Designing a minibinder against a cyanobacterial DUF3539 family protein

The target was a DUF3539 family protein from Cyanophyceae.

Target sequence: MSETYLNHPTFGLLSRVCLVDEHRSLFTTLYAQRLFFLIIQSPSGLQFDPITRSDAKMMVENRMRAVKRQGYFDEHDTLQIIYKRTFS

Starting minibinder: MKEEEFFERYKRDFRKNAPFIIKSAREEVLEEYKDEGLSDEEIIELVKKNVKESVIELIRHNSIERGKEFSEEDKEKILKFIKELLDEFFQ

Folding the sequences together gives this model.
């Protein structure tokens, strides 16, 4: 999925942190309660799976390593900025 | 959506997500205060404070989205619910 923002009906605006794989993206609450959701795209629609902050942190770190190994250094630098803003 | 409907959905969704909300708050507190040697009781109180502050921000955001303030009565109901849930969780 390519959406930058999703509106959770209860927790408000979620912003995209990164792609995790072909079907899953990591989103976090923009304004309150550092909640992290794995957004899963399926034929039946979007699924919002809550995950822990530490799991979310690890997923971003894994994505950063993957893009660095592929030589996508601009994407890596962007993710590093997002990582610092999200987890520090 | 009606305020009564929002409040009941908020309670349901908060209860469903409470383990993740509290664990995320605990992780933030532990990271922020990692070098201070806090007791378990001190950490618990900081976690409760962290969650309550986040709920206040959520109320403010929803007021902006709705285009009007929640009444003081409604704010009190939400905060009372959060306090009771947190106290139950940490008993």
């Amino acid at each position: 999925m390519s959406e930058t923002y999703l509106n959770h009906p209860t927790f408000g605006l979620l912003s995209r942190v990164c792609l995790v794989d072909e079907h899953r993206s990591l989103f976090t609450t923009l304004y309150a309660q550092r909640l992290f959701f794995l957004i899963i795209q399926s034929p039946s629609g979007l699924q919002f799976d809550p995950i822990t902050r530490s799991d979310a942190k690890m997923m971003v770190e894994n994505r950063m390593r993957a893009v660095k190994r592929q030589g996508y250094f601009d994407e890596h630098d962007t993710l590093q900025i997002i990582y610092k803003r999200t987890f520090s | 959506m009606k305020e009564e409907e929002f409040f009941e959905r908020y309670k349901r969704d908060f209860r469903k997500n409470a383990p993740f909300i509290i664990k995320s708050a605990r992780e933030e507190v532990l990271e922020e205060y990692k070098d201070e040697g806090l007791s378990d009781e001190e950490i618990i109180e900081l976690v409760k404070k962290n969650v309550k502050e986040s709920v206040i921000e959520l109320i403010r955001h929803n007021s902006i989205e709705r285009g009007k303030e929640f009444s003081e009565e409604d704010k009190e109901k939400i905060l009372k619910f959060i306090k009771e849930l947190l106290d139950e969780f940490f008993q």

All structures and binding effects described here were inferred by computation, not observed in experiments.

The first step, S54L, replaced a serine in the binder's second helix that rested against target Gln33. The variant was predicted to bind more strongly, and it became the parent sequence. Leu54 reached target Arg34 and Leu35, while binder Phe14 gained contact with target Phe11. The longer, nonpolar side chain likely filled space that serine had left open.

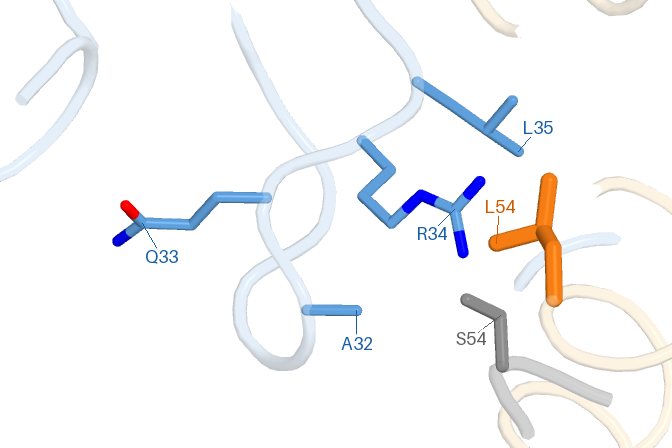
S54L near target Gln33, Arg34 and Leu35, with the old side chain gray, the new one orange and target residues blue. Here and below, any dashes link polar atoms that lie close in one sampled model; the discussion ignores those that don't recur across predictions.

F20Y altered a first-helix phenylalanine lying against target Pro50 and Ile51. Per the model, affinity probably stayed about the same, so the parent was kept. Tyrosine preserved those contacts and added target Thr52, suggesting that the ring mattered more than the hydroxyl.

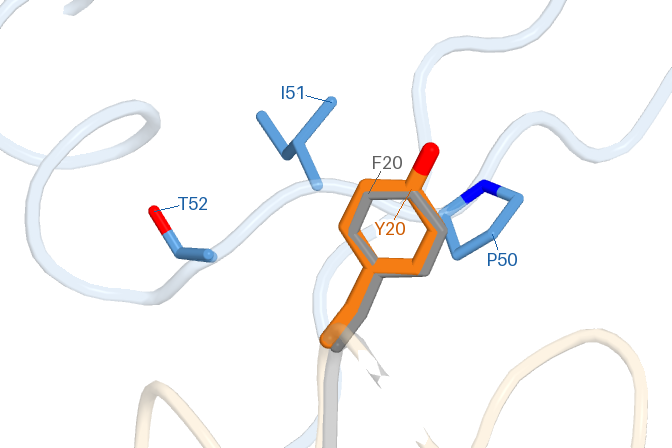
F20Y beside target Pro50, Ile51 and Thr52.

I21V shortened a first-helix isoleucine that touched target Leu35. In silico, the mutation was expected to lower affinity, and it was discarded. Val21 met target Phe11 instead, and binder Tyr10 and Asn17 lost their contacts with target Thr10 and Pro50. Isoleucine's extra carbon may have helped seat the helix.

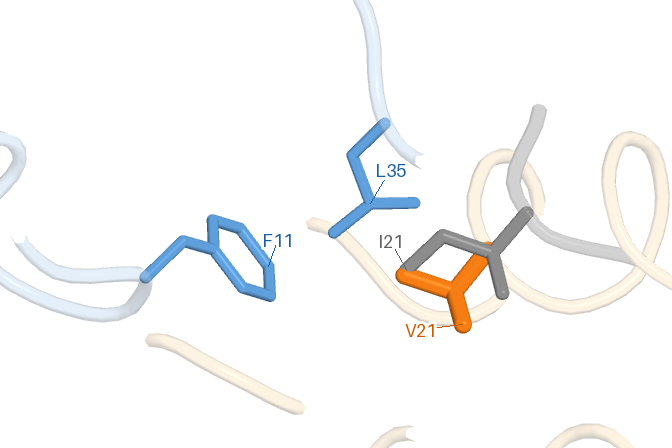
I21V with target Phe11 and Leu35.

E27V removed a first-helix glutamate that hydrogen-bonded to target Ser54. This variant was predicted to bind less strongly and was dropped. It could not be placed reliably on the target, so its contacts were uncertain. Valine cannot form side-chain hydrogen bonds and favors helices less than glutamate does, and either could have contributed.

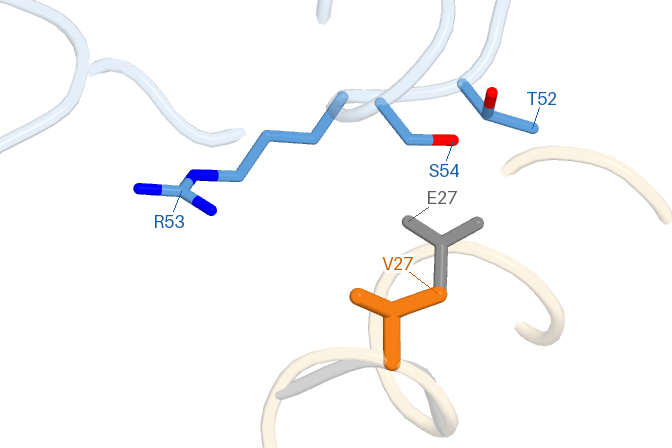
E27V, laid onto the earlier design's pose, near target Thr52, Arg53 and Ser54.

R9M/E65K changed both helices. Binder Arg9 had hydrogen-bonded to the backbone of target Pro9, while Glu65 had touched target Gly12 and bonded to the backbone of Leu13. The model predicted lower affinity, and the parent stood. Met9 merely leaned on Pro9, and Lys65 only grazed target Asn7, His8 and Pro9. The lost backbone bonds were a plausible cause, though neither mutation was tested alone.

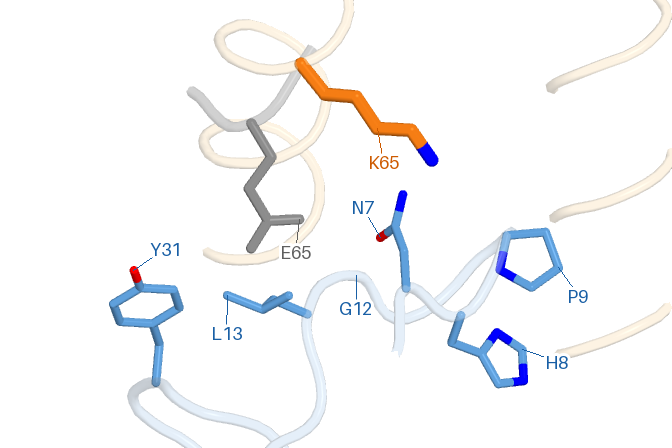
E65K near target Asn7, His8, Pro9, Gly12 and Leu13.

D13T replaced a first-helix aspartate that touched and hydrogen-bonded to target Thr10. The computed affinity fell, so aspartate stayed. Thr13 kept the bond and even reached target Phe11, so the contacts did not explain the decline.

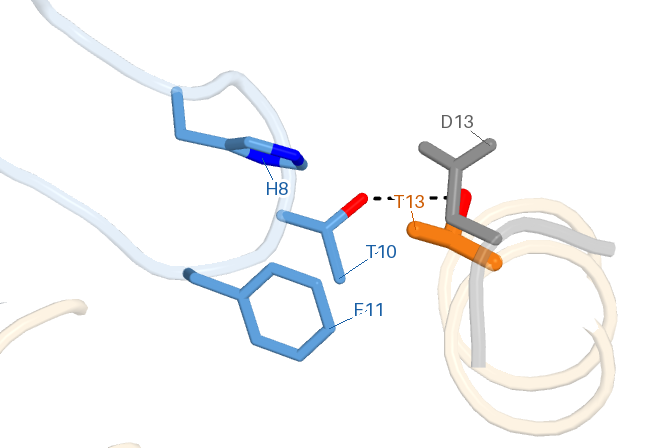
D13T with target His8, Thr10 and Phe11.

F14W enlarged a first-helix ring that sat against target Phe11. The variant was predicted to bind much more strongly and became the parent. Trp14 kept the same partner, while binder Ile21 also reached Phe11 and Asp13 met target His8. The broader indole ring likely covered this hydrophobic loop residue more completely.

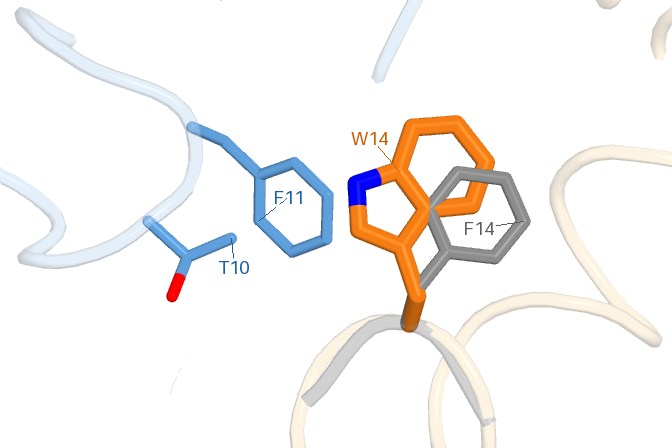
F14W beside target Thr10 and Phe11.

Y10F/N62Q/R66Y came next. Binder Tyr10 had touched target Thr10, Asn62 in the second helix had bonded to that residue's backbone, and Arg66 had no consistent partner. Per the model, the combination probably lowered affinity, and it was set aside. Phe10 stayed on Thr10 and Tyr66 hydrogen-bonded to target Asn7, but Gln62 only skimmed the loop, and binder Glu65 lost its bond to target Leu13. Those losses may have outweighed the gain, though no single mutation could be blamed.

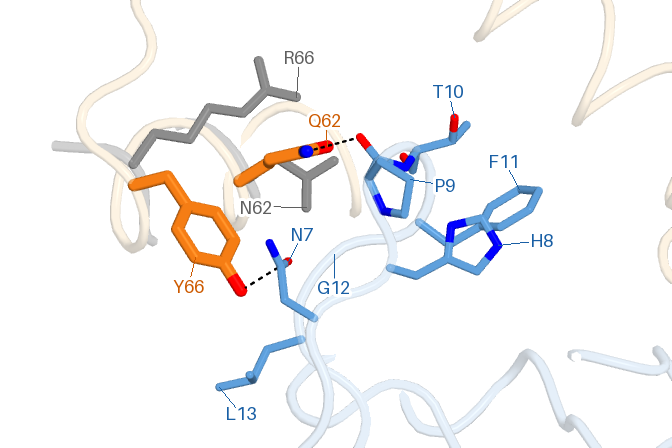
N62Q and R66Y along the target segment from Asn7 to Leu13.

K23E/E27Y changed two first-helix residues: Lys23, which touched target Thr52, and Glu27, which bonded to the side chain and backbone of target Ser54. In silico, the pair was expected to raise affinity, and both were carried forward. The binder shifted, Tyr27 lay along target Arg53 and hydrogen-bonded to it, and Glu23 had no lasting contact. Aromatic rings pair well with arginine, and replacing lysine with glutamate may have suited this positively charged region, but the two effects were not separated.

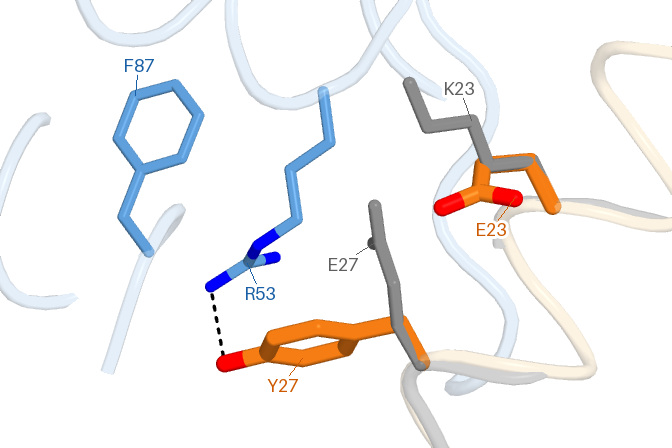
K23E/E27Y near target Arg53 and Phe87, with the old binder laid onto the new pose.

F20A/L58T shrank a side chain on each helix. Binder Phe20 had covered target Pro50, Ile51 and Thr52, and Leu58 had touched target Phe11 and Tyr31. The variant was expected to bind less strongly and was rejected. Ala20 scarcely reached Ile51, and Thr58 kept only Phe11. Reduced hydrophobic packing at either site, or both, was the likely cost.

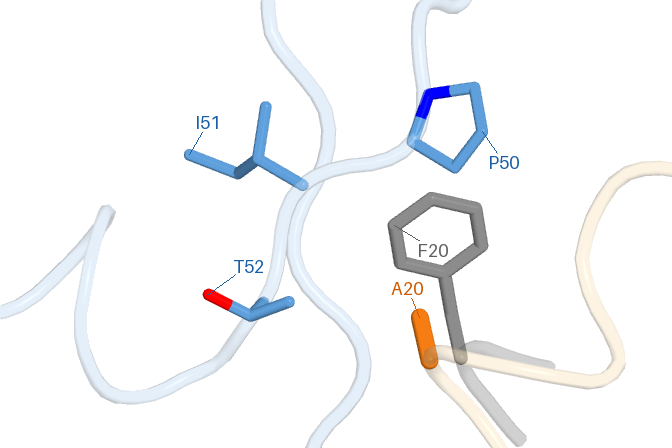
F20A beside target Pro50, Ile51 and Thr52.

V51L lengthened a second-helix valine that had no regular contact with the target. The model predicted higher affinity, and this became the parent. Leu51 reached target Gln33, as did binder Ser24, while binder Asn17 met target Leu35 and Phe37. Leucine's added reach probably closed a gap at the target's loop.

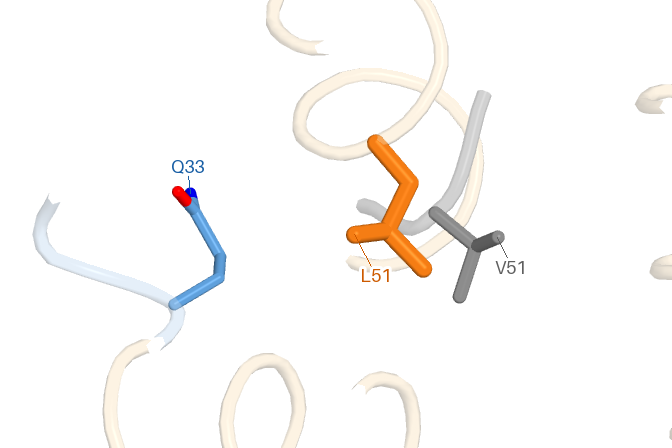
V51L with target Gln33.

F20Y/Y27E/E28Q brought three first-helix changes together. Binder Phe20 had lain on target Pro50, Ile51 and Thr52, Tyr27 on target Arg53, and Glu28 on target Ala32. The computed affinity rose, and all three were kept. Tyr20 retained Pro50 and Ile51, and the restored Glu27 bonded to target Ser54 and the backbone of Arg53. Gln28 bonded to the backbones of target Ala32 and Arg34, and to Gln33 and Arg53. Because an amide both donates and accepts hydrogen bonds, it plausibly linked these groups well. F20Y alone had earlier been neutral, which pointed toward positions 27 and 28 without distinguishing them.

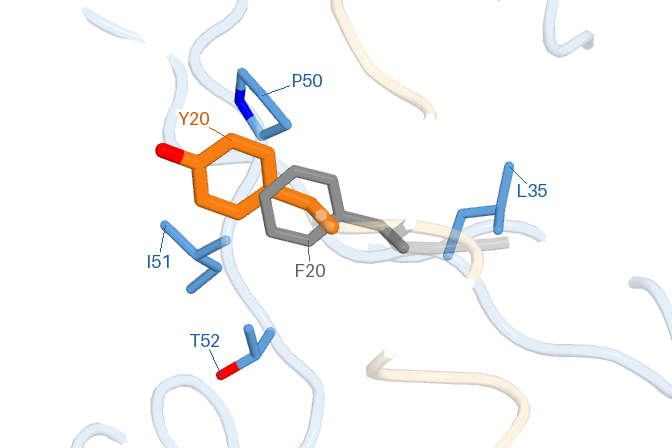
F20Y with target Leu35, Pro50, Ile51 and Thr52.

I21V/S24P altered the middle of the first helix, where Ile21 touched target Phe11 and Leu35, and Ser24 bonded to the backbone of target Arg53. This variant was predicted to bind far less strongly and was discarded. Val21 kept both partners, but Pro24 touched target Gln33 instead, and binder Glu27 also lost its hold on Arg53. Proline lacks the backbone NH that a helix needs and may have distorted it, although I21V had already been unfavorable alone.

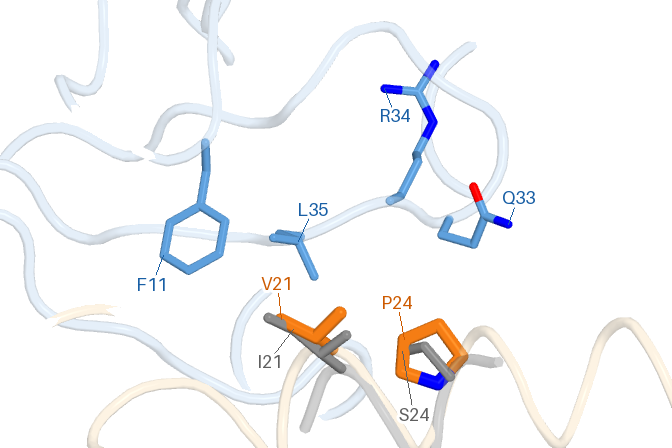
I21V/S24P near target Phe11, Gln33, Arg34 and Leu35, with the old binder laid onto the new pose.

N62S shortened a second-helix asparagine that by then only brushed target Pro9 and Thr10. Per the model, affinity was probably little changed, and the parent remained. Ser62 made no stable contact, suggesting that this position contributed little in the current pose.

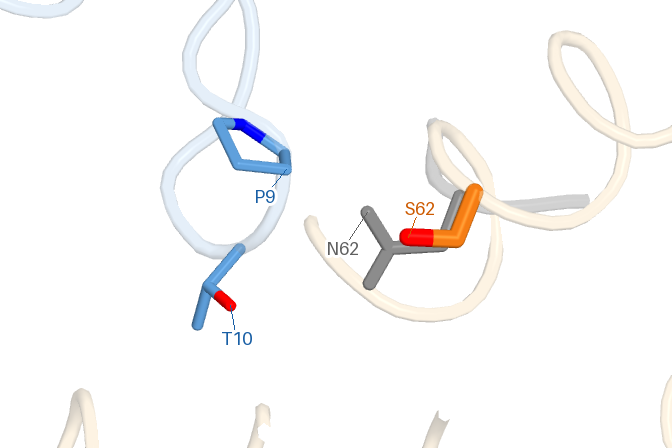
N62S near target Pro9 and Thr10.

L54W enlarged the binder leucine nestled against target Tyr31, Gln33 and Leu35. In silico, affinity was expected to drop, so leucine was retained. Trp54 touched target Thr29, Tyr31 and Arg34 and bonded to the Tyr31 backbone, but binder Ser24 and Glu27 lost their bonds to the backbone of target Arg53. The indole was probably too bulky, disturbing the neighboring helix where leucine had fitted.

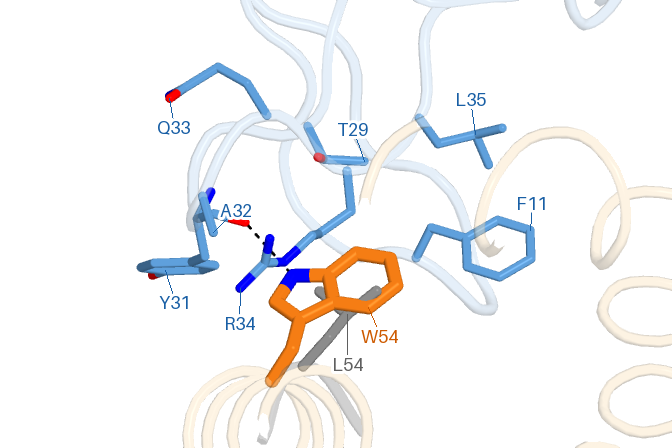
L54W among target Thr29, Tyr31, Gln33, Arg34 and Leu35.

R9K/H61Y changed binder Arg9, which rested on target Pro9, and second-helix His61, which bonded to target Asn7 and touched Gly12. The variant was predicted to bind about as strongly and was not adopted. Both replacements reproduced the old contacts, although binder Glu65 lost a bond to Asn7. Similar chemistry, a cation for a cation and a polar ring for a polar ring, likely explained the tolerance.

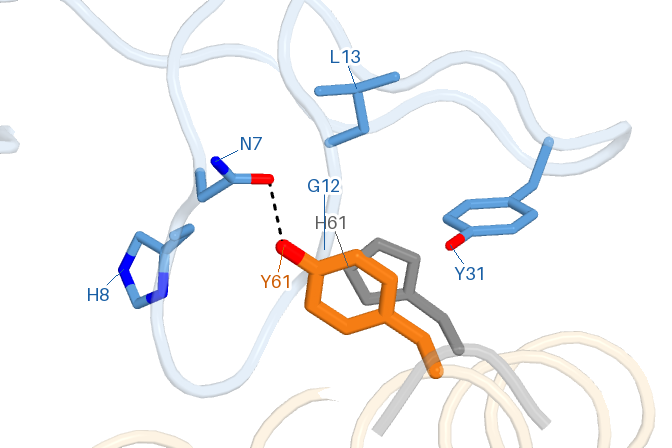
H61Y near target Asn7, Gly12 and Leu13.

Y20W enlarged the binder ring lying on target Pro50 and Ile51. The model predicted essentially unchanged affinity, so tyrosine stayed. Trp20 touched the same residues, suggesting that a smaller ring already covered the available surface.

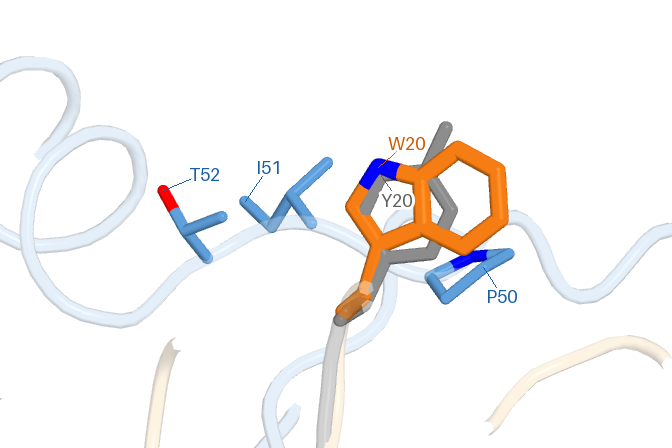
Y20W beside target Pro50, Ile51 and Thr52.

The best design was therefore the parent established by F20Y/Y27E/E28Q. It differed from the start by F14W/F20Y/K23E/E28Q/V51L/S54L and was predicted to bind far more strongly, with a confidently modelled interface.

Final minibinder: MKEEEFFERYKRDWRKNAPYIIESAREQVLEEYKDEGLSDEEIIELVKKNLKELVIELIRHNSIERGKEFSEEDKEKILKFIKELLDEFFQ

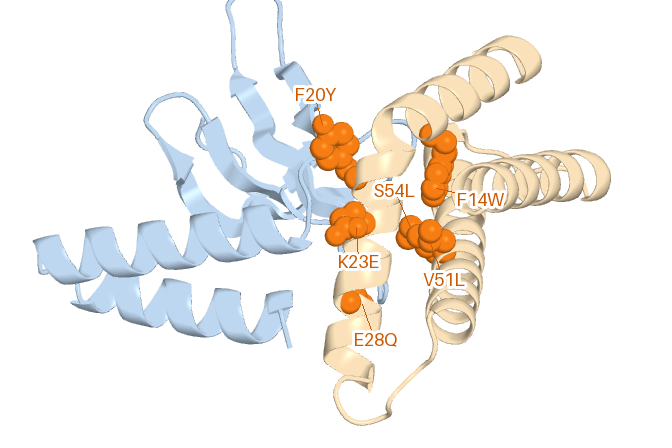
The final complex, with the target pale blue, the binder pale orange and side chains that differ from the start as orange spheres.

The predictions favored hydrophobic packing around target Phe11 and the stretch from Tyr31 to Leu35. On the binder, this meant tryptophan at 14, isoleucine at 21 and leucine at 51 and 54, with Leu58 also contributing contacts. Position 20 accepted phenylalanine, tyrosine or tryptophan over target Pro50 and Ile51. Around target Arg53 and Ser54, the favored design used the hydrogen-bonding binder residues Ser24, Glu27 and Gln28, with Glu31 forming salt bridges to target Arg53 and Lys57. Binder Asp13 was preferred beside target Thr10, while positions 9, 61 and 62 tolerated conservative changes.

The predictions argued against valine at binder positions 21 or 27, threonine at 13 and a side chain as bulky as tryptophan at 54. With less certainty, since these came in combinations, they also disfavored proline at 24, small residues at 20 and 58, and giving up the polar contacts with the target segment from Asn7 to Leu13.